Interviewer: What is the target?

Designer: An NlpC/P60 domain-containing protein from Streptomyces, possibly just one domain of it. The binder is a nanobody, and its site spans several target strands and neighbouring loops.

Interviewer: The target sequence is MAHGRLGVPVIPLTDRRPAVIQQLHPGDLVFFRTRELPGKRIGHIGVYLGLDTADHPRFISSRKNAGGPTMGDKGGTSRLDGDGYYAQGLRGARRL

The starting nanobody, numbered sequentially rather than by an antibody scheme, is QVQLVESGGGLVQPGGSLRLSCAASGSTISFDLMGWYRQAPGEQRESVASMLRGGATVYADSVKGRFTISRDNAKNTVALQMNSLKPEDTAVYYCHAVSYRDDEFNSYWGQGTQVTVSS

A model of the two together, with the target as the first chain:
């Protein structure tokens, strides 16, 4: 049978932004609530990349406003800290 | 019900190439992630390559520059082009897919295809 749960939780899926994210490792999936899908807990998925050279936690995802995959800030800030759109939308993470 | 079917495995000499393919059948589900894992005898299953909806990709360090994950949108398939194969790439390769529906993550696994790299 080829059906089951996705990996293990690193940050359990919640209805609010997690206060602690230091447990993330590069490669972890990160999950975001988005305003475009208000009836869904998760509207966007990224991959955690680790800390950048300024020690900000970064992710990559495919964003329509960026024209595709990005680790940069086009289409929204790619940091999990601070008060950017995706940082405020973070709702969970799982390790494959 | 969703079934993932791998193909393209086989026996190849070091330095050779193989292309794995994975097709989703029995469903029109659009997946949020598709990818490949591998497991060698006596080892834990490890992630090899993943592609998110919209094209973002992640690779294990041991395969970067040698393996390429791609998607055929017309056939709802994902492929893994494996070049410059080494004996340590010998493993069963599993297709994996994830969908997020009804506030639940659903994970699907194929049955695996054997890749053997040896003289």
């Amino acid at each position: 049978m080829a059906h089951g749960r996705l990996g293990v939780p690193v940050i359990p899926l919640t209805d609010r932004r997690p206060a602690v994210i230091q447990q993330l490792h590069p490669g972890d999936l990160v999950f975001f609530r988005t305003r475009e899908l208000p009836g869904k807990r998760i509207g966007h998925i990224g991959v955690y990349l680790g800390l950048d050279t300024a020690d900000h936690p970064r992710f990559i995802s495919s964003r329509k406003n960026a024209g595709g995959p990005t680790m940069g800030d086009k289409g929204g800030t790619s940091r999990l800290d601070g008060d950017g759109y995706y940082a405020q939308g973070l709702r969970g993470a799982r390790r494959l | 019900q969703v079934q993932l079917v791998e193909s393209g495995g086989g026996l190849v000499q070091p330095g050779g190439s193989l292309r794995l393919s994975c097709a989703a059948s029995g469903s029109t589900i659009s997946f949020d992630l598709m990818g490949w894992y591998r497991q060698a005898p006596g080892e834990q299953r490890e992630s090899v390559a993943s592609m998110l909806r919209g094209g973002a990709t992640v690779y294990a360090d041991s395969v970067k520059g040698r393996f390429t994950i791609s998607r055929d949108n017309a056939k709802n398939t994902v492929a893994l082009q494996m070049n410059s194969l080494k004996p340590e790439d010998t493993a069963v390769y599993y297709c994996h897919a994830v969908s997020y529906r009804d506030d639940e993550f659903n994970s699907y696994w194929g049955q695996g295809t054997q890749v053997t790299v040896s003289s």

What is our evidence?

Designer: Every structure and binding outcome here is computed, not measured. Each variant is compared with the incumbent, the best design so far.

Interviewer: What does V58Y do?

Designer: This CDR2 valine rests against target V47. The variant outperforms the start in silico and becomes the incumbent. Tyrosine keeps V47 and reaches target P26 and G27, so broader coverage probably helps.

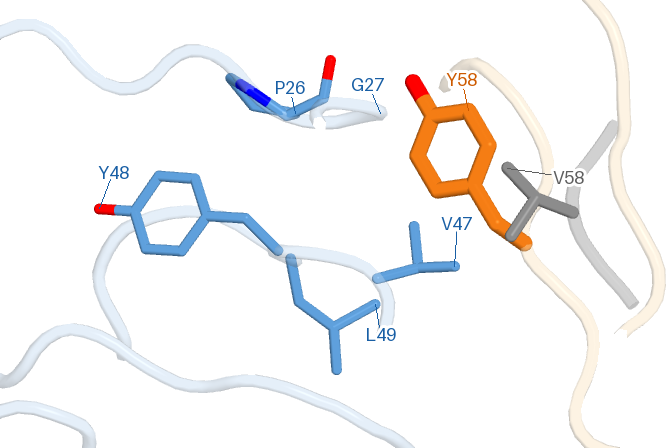
V58Y near target P26, G27 and V47, with the old side chain gray, the new one orange and target residues blue. Only one of the repeated predictions is pictured each time, with dashes for its possible hydrogen bonds; a bond that most other predictions lack is treated as absent in the text.

Interviewer: And L33F+L52R+G55R?

Designer: L33 in CDR1 grazes target L29 and V47. In CDR2, L52 contacts target I45 and S61, and G55's backbone hydrogen-bonds to target S62. The variant ranks far worse, with no reliable placement. Added bulk or charge may interfere, but no single mutation can be blamed.

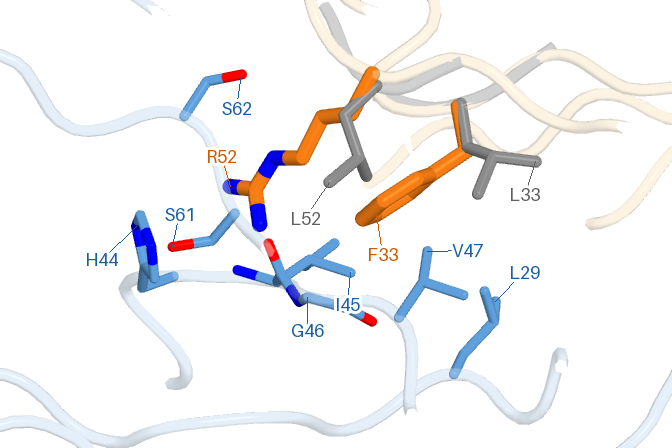
L52R and L33F, overlaid on the earlier pose, near target L29, I45 and S61.

Interviewer: What about S107P?

Designer: This CDR3 serine touches target L6. Predicted affinity rises, and the mutation stays. Proline touches the same leucine, so it may help by stiffening the loop.

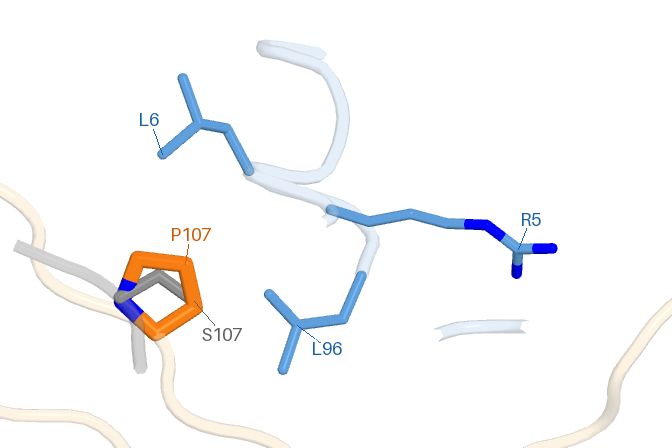
S107P near target R5, L6 and L96.

Interviewer: D32I?

Designer: D32 in CDR1 lies against target I45. The variant underperforms badly in silico and has no dependable pose. Isoleucine looks a natural partner for I45, and the contacts don't explain the result.

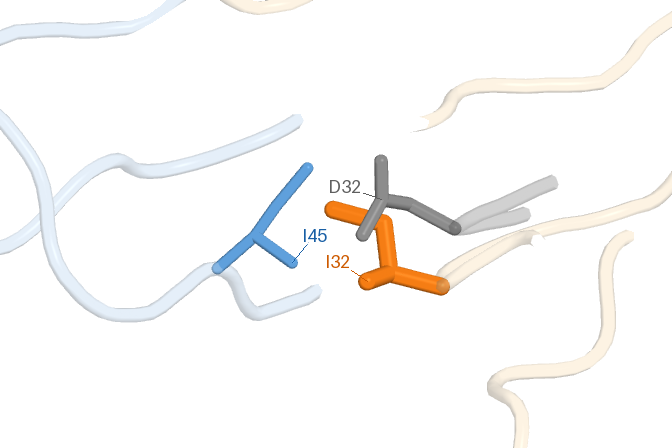
D32I beside target I45.

Interviewer: How does G55L+A56L+D103Y fare?

Designer: G55 and A56 make backbone hydrogen bonds to target S62, and A56 also touches target I60 and S61. D103 in CDR3 forms a salt bridge with target R41. The variant ranks far worse and cannot be placed confidently. Crowding in CDR2 or the missing charge could be responsible.

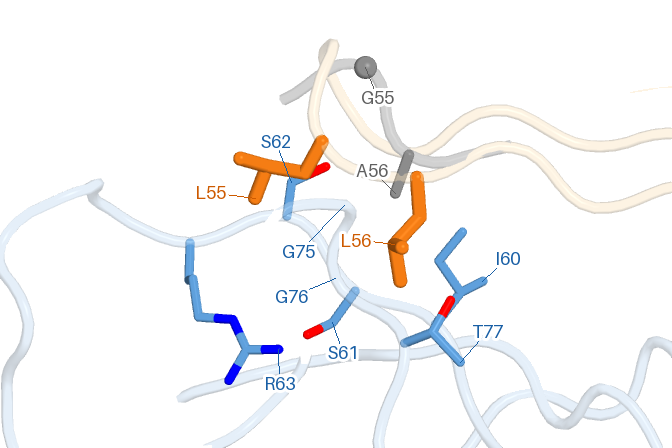
A56L and G55L, overlaid on the earlier pose, near target I60, S61 and S62.

Interviewer: And Y100F?

Designer: Y100 in CDR3 contacts target F31 and I42. The mutation is predicted to weaken binding greatly. The pose shifts, phenylalanine lies along target I42 through I45, and binder F105 leaves target L29, R94 and L96. The hydroxyl may help position the loop, though the contacts don't show how.

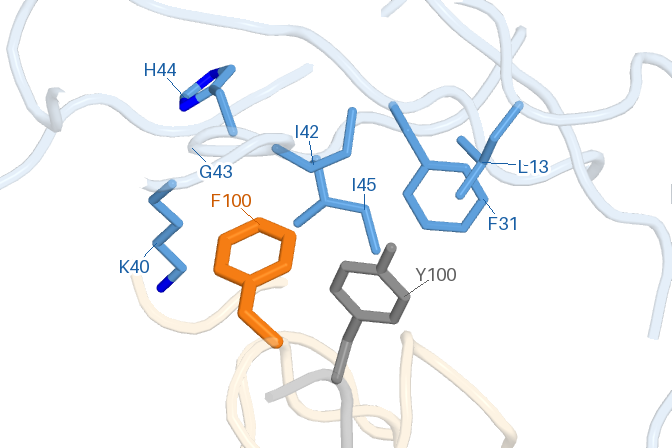
Y100F near target F31, I42, H44 and I45.

Interviewer: T28S+Y58V+Y100S?

Designer: T28 in CDR1 has no lasting contact, Y58 covers target P26, G27, V47 and L49, and Y100 meets target F31 and I42. Predicted affinity falls. In a shifted pose, valine loses P26 and L49, while S100 touches only target G43. Removing either ring could explain it.

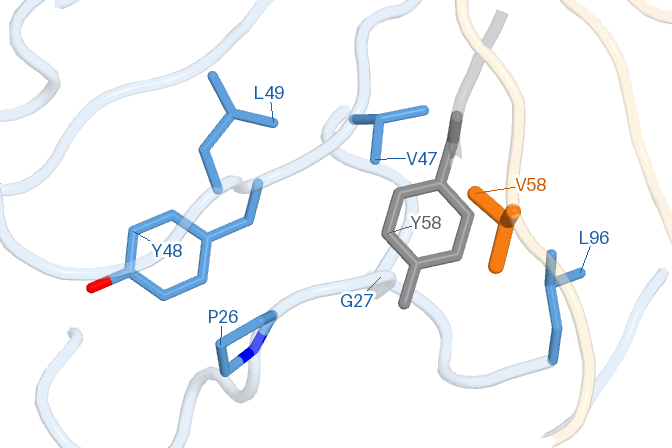
Y58V near target P26, G27, V47 and L49.

Interviewer: What about Y58A alone?

Designer: It replaces the ring spanning target P26, G27, V47 and L49, and ranks worse. Alanine reaches only V47, suggesting that this patch needs a large side chain.

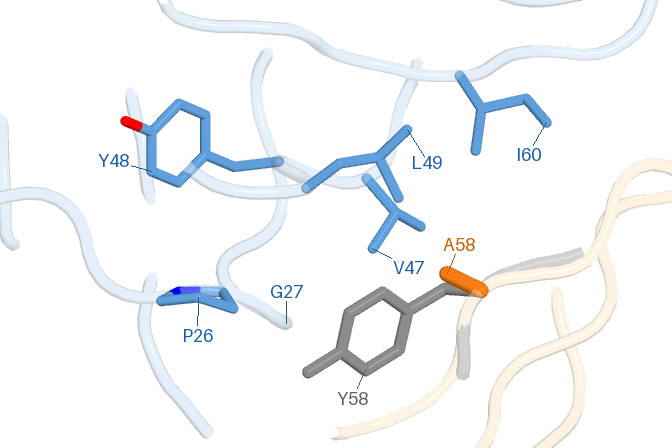
Y58A near target P26, V47 and L49.

Interviewer: And F105A?

Designer: F105 in CDR3 nestles among target L29, F31, R94 and L96. The mutation is expected to reduce affinity sharply, and no convincing pose emerges. The ring probably anchors the loop on this largely hydrophobic surface.

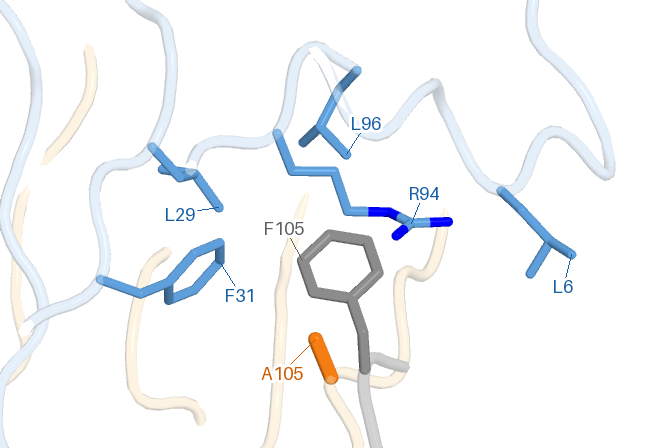
F105A, overlaid on the earlier pose, near target L29, F31, R94 and L96.

Interviewer: D103L?

Designer: The aspartate leans on target R41 and pairs with its charge. This variant ranks far worse. Leucine finds no stable contact and the pose moves, which suggests the salt bridge helps hold CDR3.

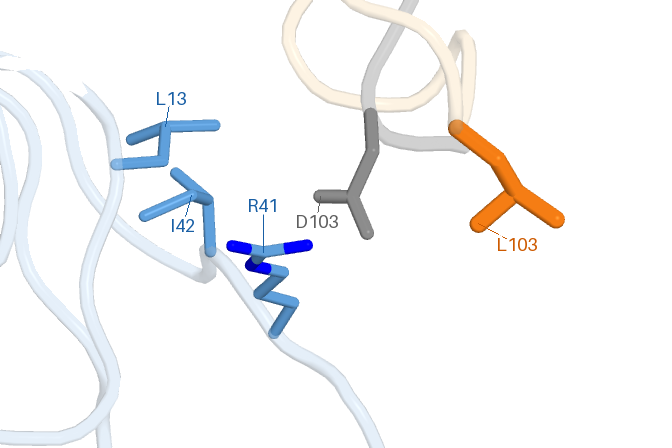
D103L near target R41 and I42.

Interviewer: What does H96M do?

Designer: Binder H96, in CDR3, touches target L96. The mutation is predicted to strengthen binding and is carried forward. Methionine keeps that contact, and binder L33 settles against target L29 and V47, although two hydrogen bonds elsewhere disappear. A flexible, nonpolar chain probably suits the leucine better.

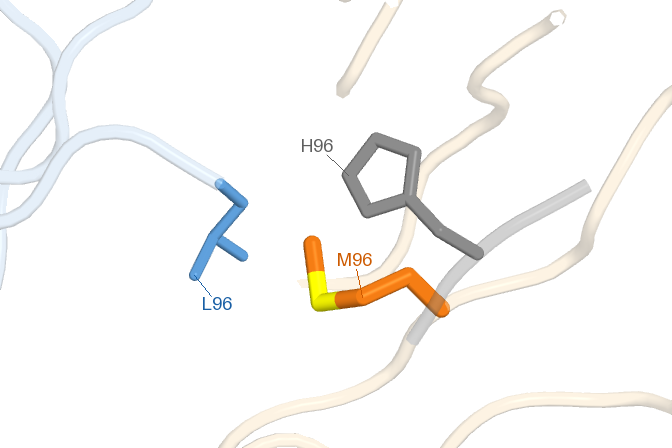
H96M beside target L96.

Interviewer: L52F+G54M+A56G?

Designer: Within CDR2, L52 contacts target I60 and S61, G54 brushes target S62, and A56 meets I60. Predicted affinity is about unchanged, so the incumbent stays. F52 spreads onto target I45 through V47 and M54 meets S62, but G56 nearly loses I60 and two CDR1 contacts go. Gains and losses may cancel.

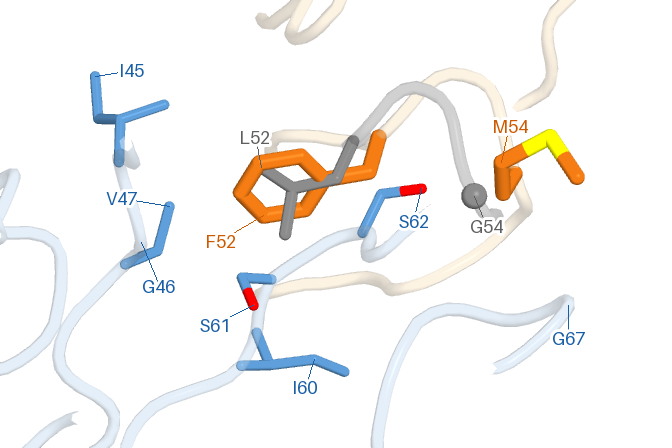
L52F and G54M near target I45, V47, I60 and S62.

Interviewer: And Y58F?

Designer: Tyrosine still covers target P26, G27, V47 and L49. The variant ranks about level and isn't adopted. Phenylalanine keeps all but L49, so the ring seems to matter more than the hydroxyl.

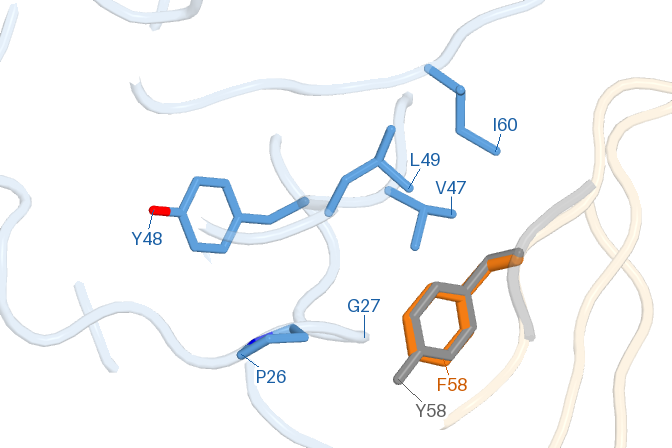
Y58F near target P26, G27, V47 and L49.

Interviewer: M96Y?

Designer: The methionine sits against target L96. This variant underperforms in silico. Tyrosine adds target L6, but the pose shifts and framework Y37 loses target L96. A rigid ring may fit this spot poorly.

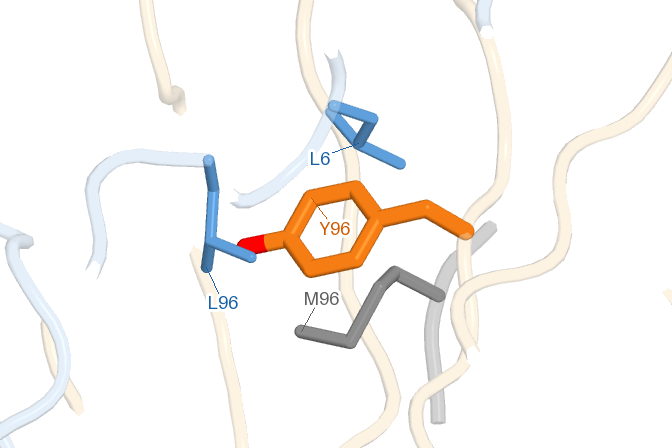
M96Y near target L6 and L96.

Interviewer: How about A56S+F105Y+N106L?

Designer: A56 touches target I60, and N106 in CDR3 touches target L6. F105 now contacts target F31, I42 and I45, with a backbone hydrogen bond to target R94. The combination is expected to enhance affinity and becomes the incumbent. S56 keeps I60, L106 has no steady partner, and Y105 hydrogen-bonds to the backbone of target G43 and H44. Binder Y100 gains a bond to the I42 backbone, and binder D102 pairs with target K40. This polar network may be the reason, though the three mutations share the credit.

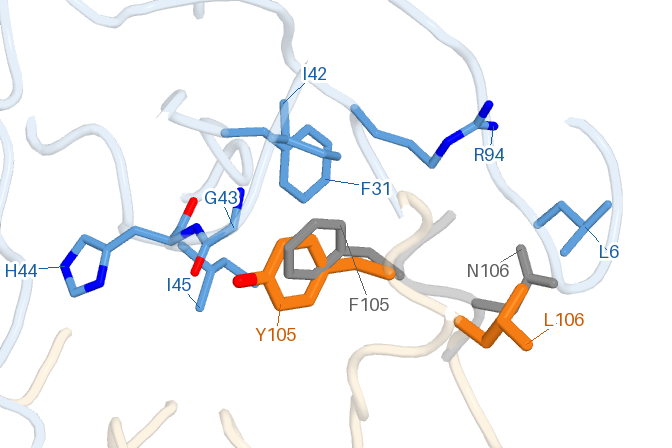
F105Y and N106L near target L6, F31, G43 and H44.

Interviewer: And D103G?

Designer: D103 now contacts target K40 and R41, keeps its salt bridge, and hydrogen-bonds to the backbone of target R41 and I42. Predicted affinity falls. Glycine scarcely reaches I42, the pose shifts, and binder D102 loses K40. As with leucine, the missing carboxylate is the likely cause.

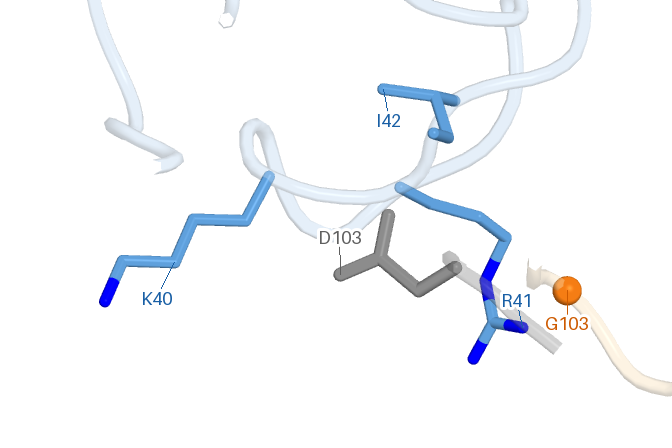
D103G near target K40, R41 and I42.

Interviewer: Y105L?

Designer: Y105 lies against target F31 and I42 through I45, making those two backbone bonds. The variant ranks worse. Leucine touches just target F31 and R94, and binder Y100 loses its hydrogen bond. Hydrophobic bulk apparently cannot replace a ring with a polar tip.

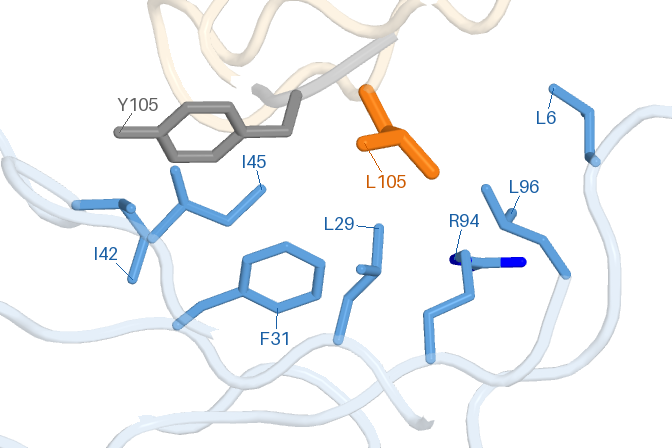
Y105L near target F31, I42 and R94.

Interviewer: And S56A+Y58V+Y105F?

Designer: S56 meets target I60, Y58 covers the patch around target V47, and Y105 bonds to target G43 and H44. These reversions are predicted to weaken binding greatly. A56 regains its bond to target S62, but V58 loses target P26 and G27, and F105 moves toward target L29 and L96, without tyrosine's bonds. Both losses plausibly contribute.

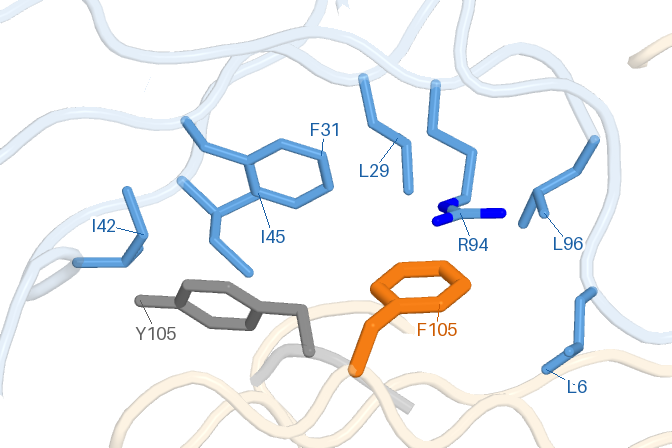
Y105F near target L29, F31, R94 and L96.

Interviewer: Which design comes out best?

Designer: The one carrying A56S+V58Y+H96M+F105Y+N106L+S107P. It ranks far better than the start, with a confidently predicted interface.

Its sequence is QVQLVESGGGLVQPGGSLRLSCAASGSTISFDLMGWYRQAPGEQRESVASMLRGGSTYYADSVKGRFTISRDNAKNTVALQMNSLKPEDTAVYYCMAVSYRDDEYLPYWGQGTQVTVSS

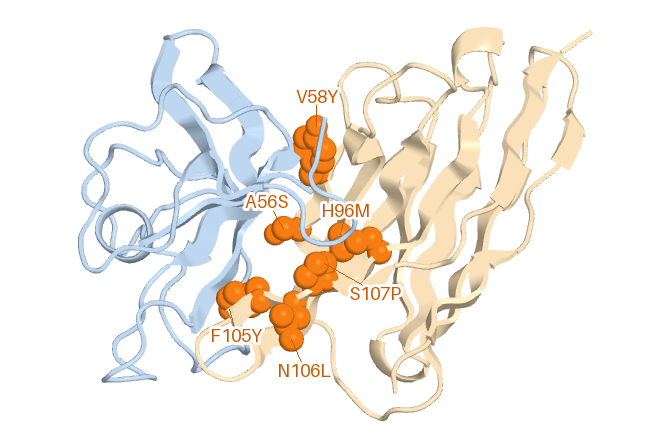
The final complex, with the target pale blue, the binder pale orange and side chains that differ from the start as orange spheres.

Interviewer: So what does this target want from a binder?

Designer: The predictions favor an aromatic ring at binder position 58, over target P26, G27 and V47. In CDR3 they favor flexible methionine at 96 against target L96, and proline at 107 against target L6. Tyrosines at 100 and 105 and aspartate at 103 hold the target stretch from K40 to I45, combining packing, backbone hydrogen bonds and a salt bridge.

They argue against shrinking 58 or 105, removing the hydroxyl at 100 or the charge at 103, and placing tyrosine at 96 or isoleucine at 32. Large residues at 55 and 56 are also suspect, though they appear only alongside other mutations.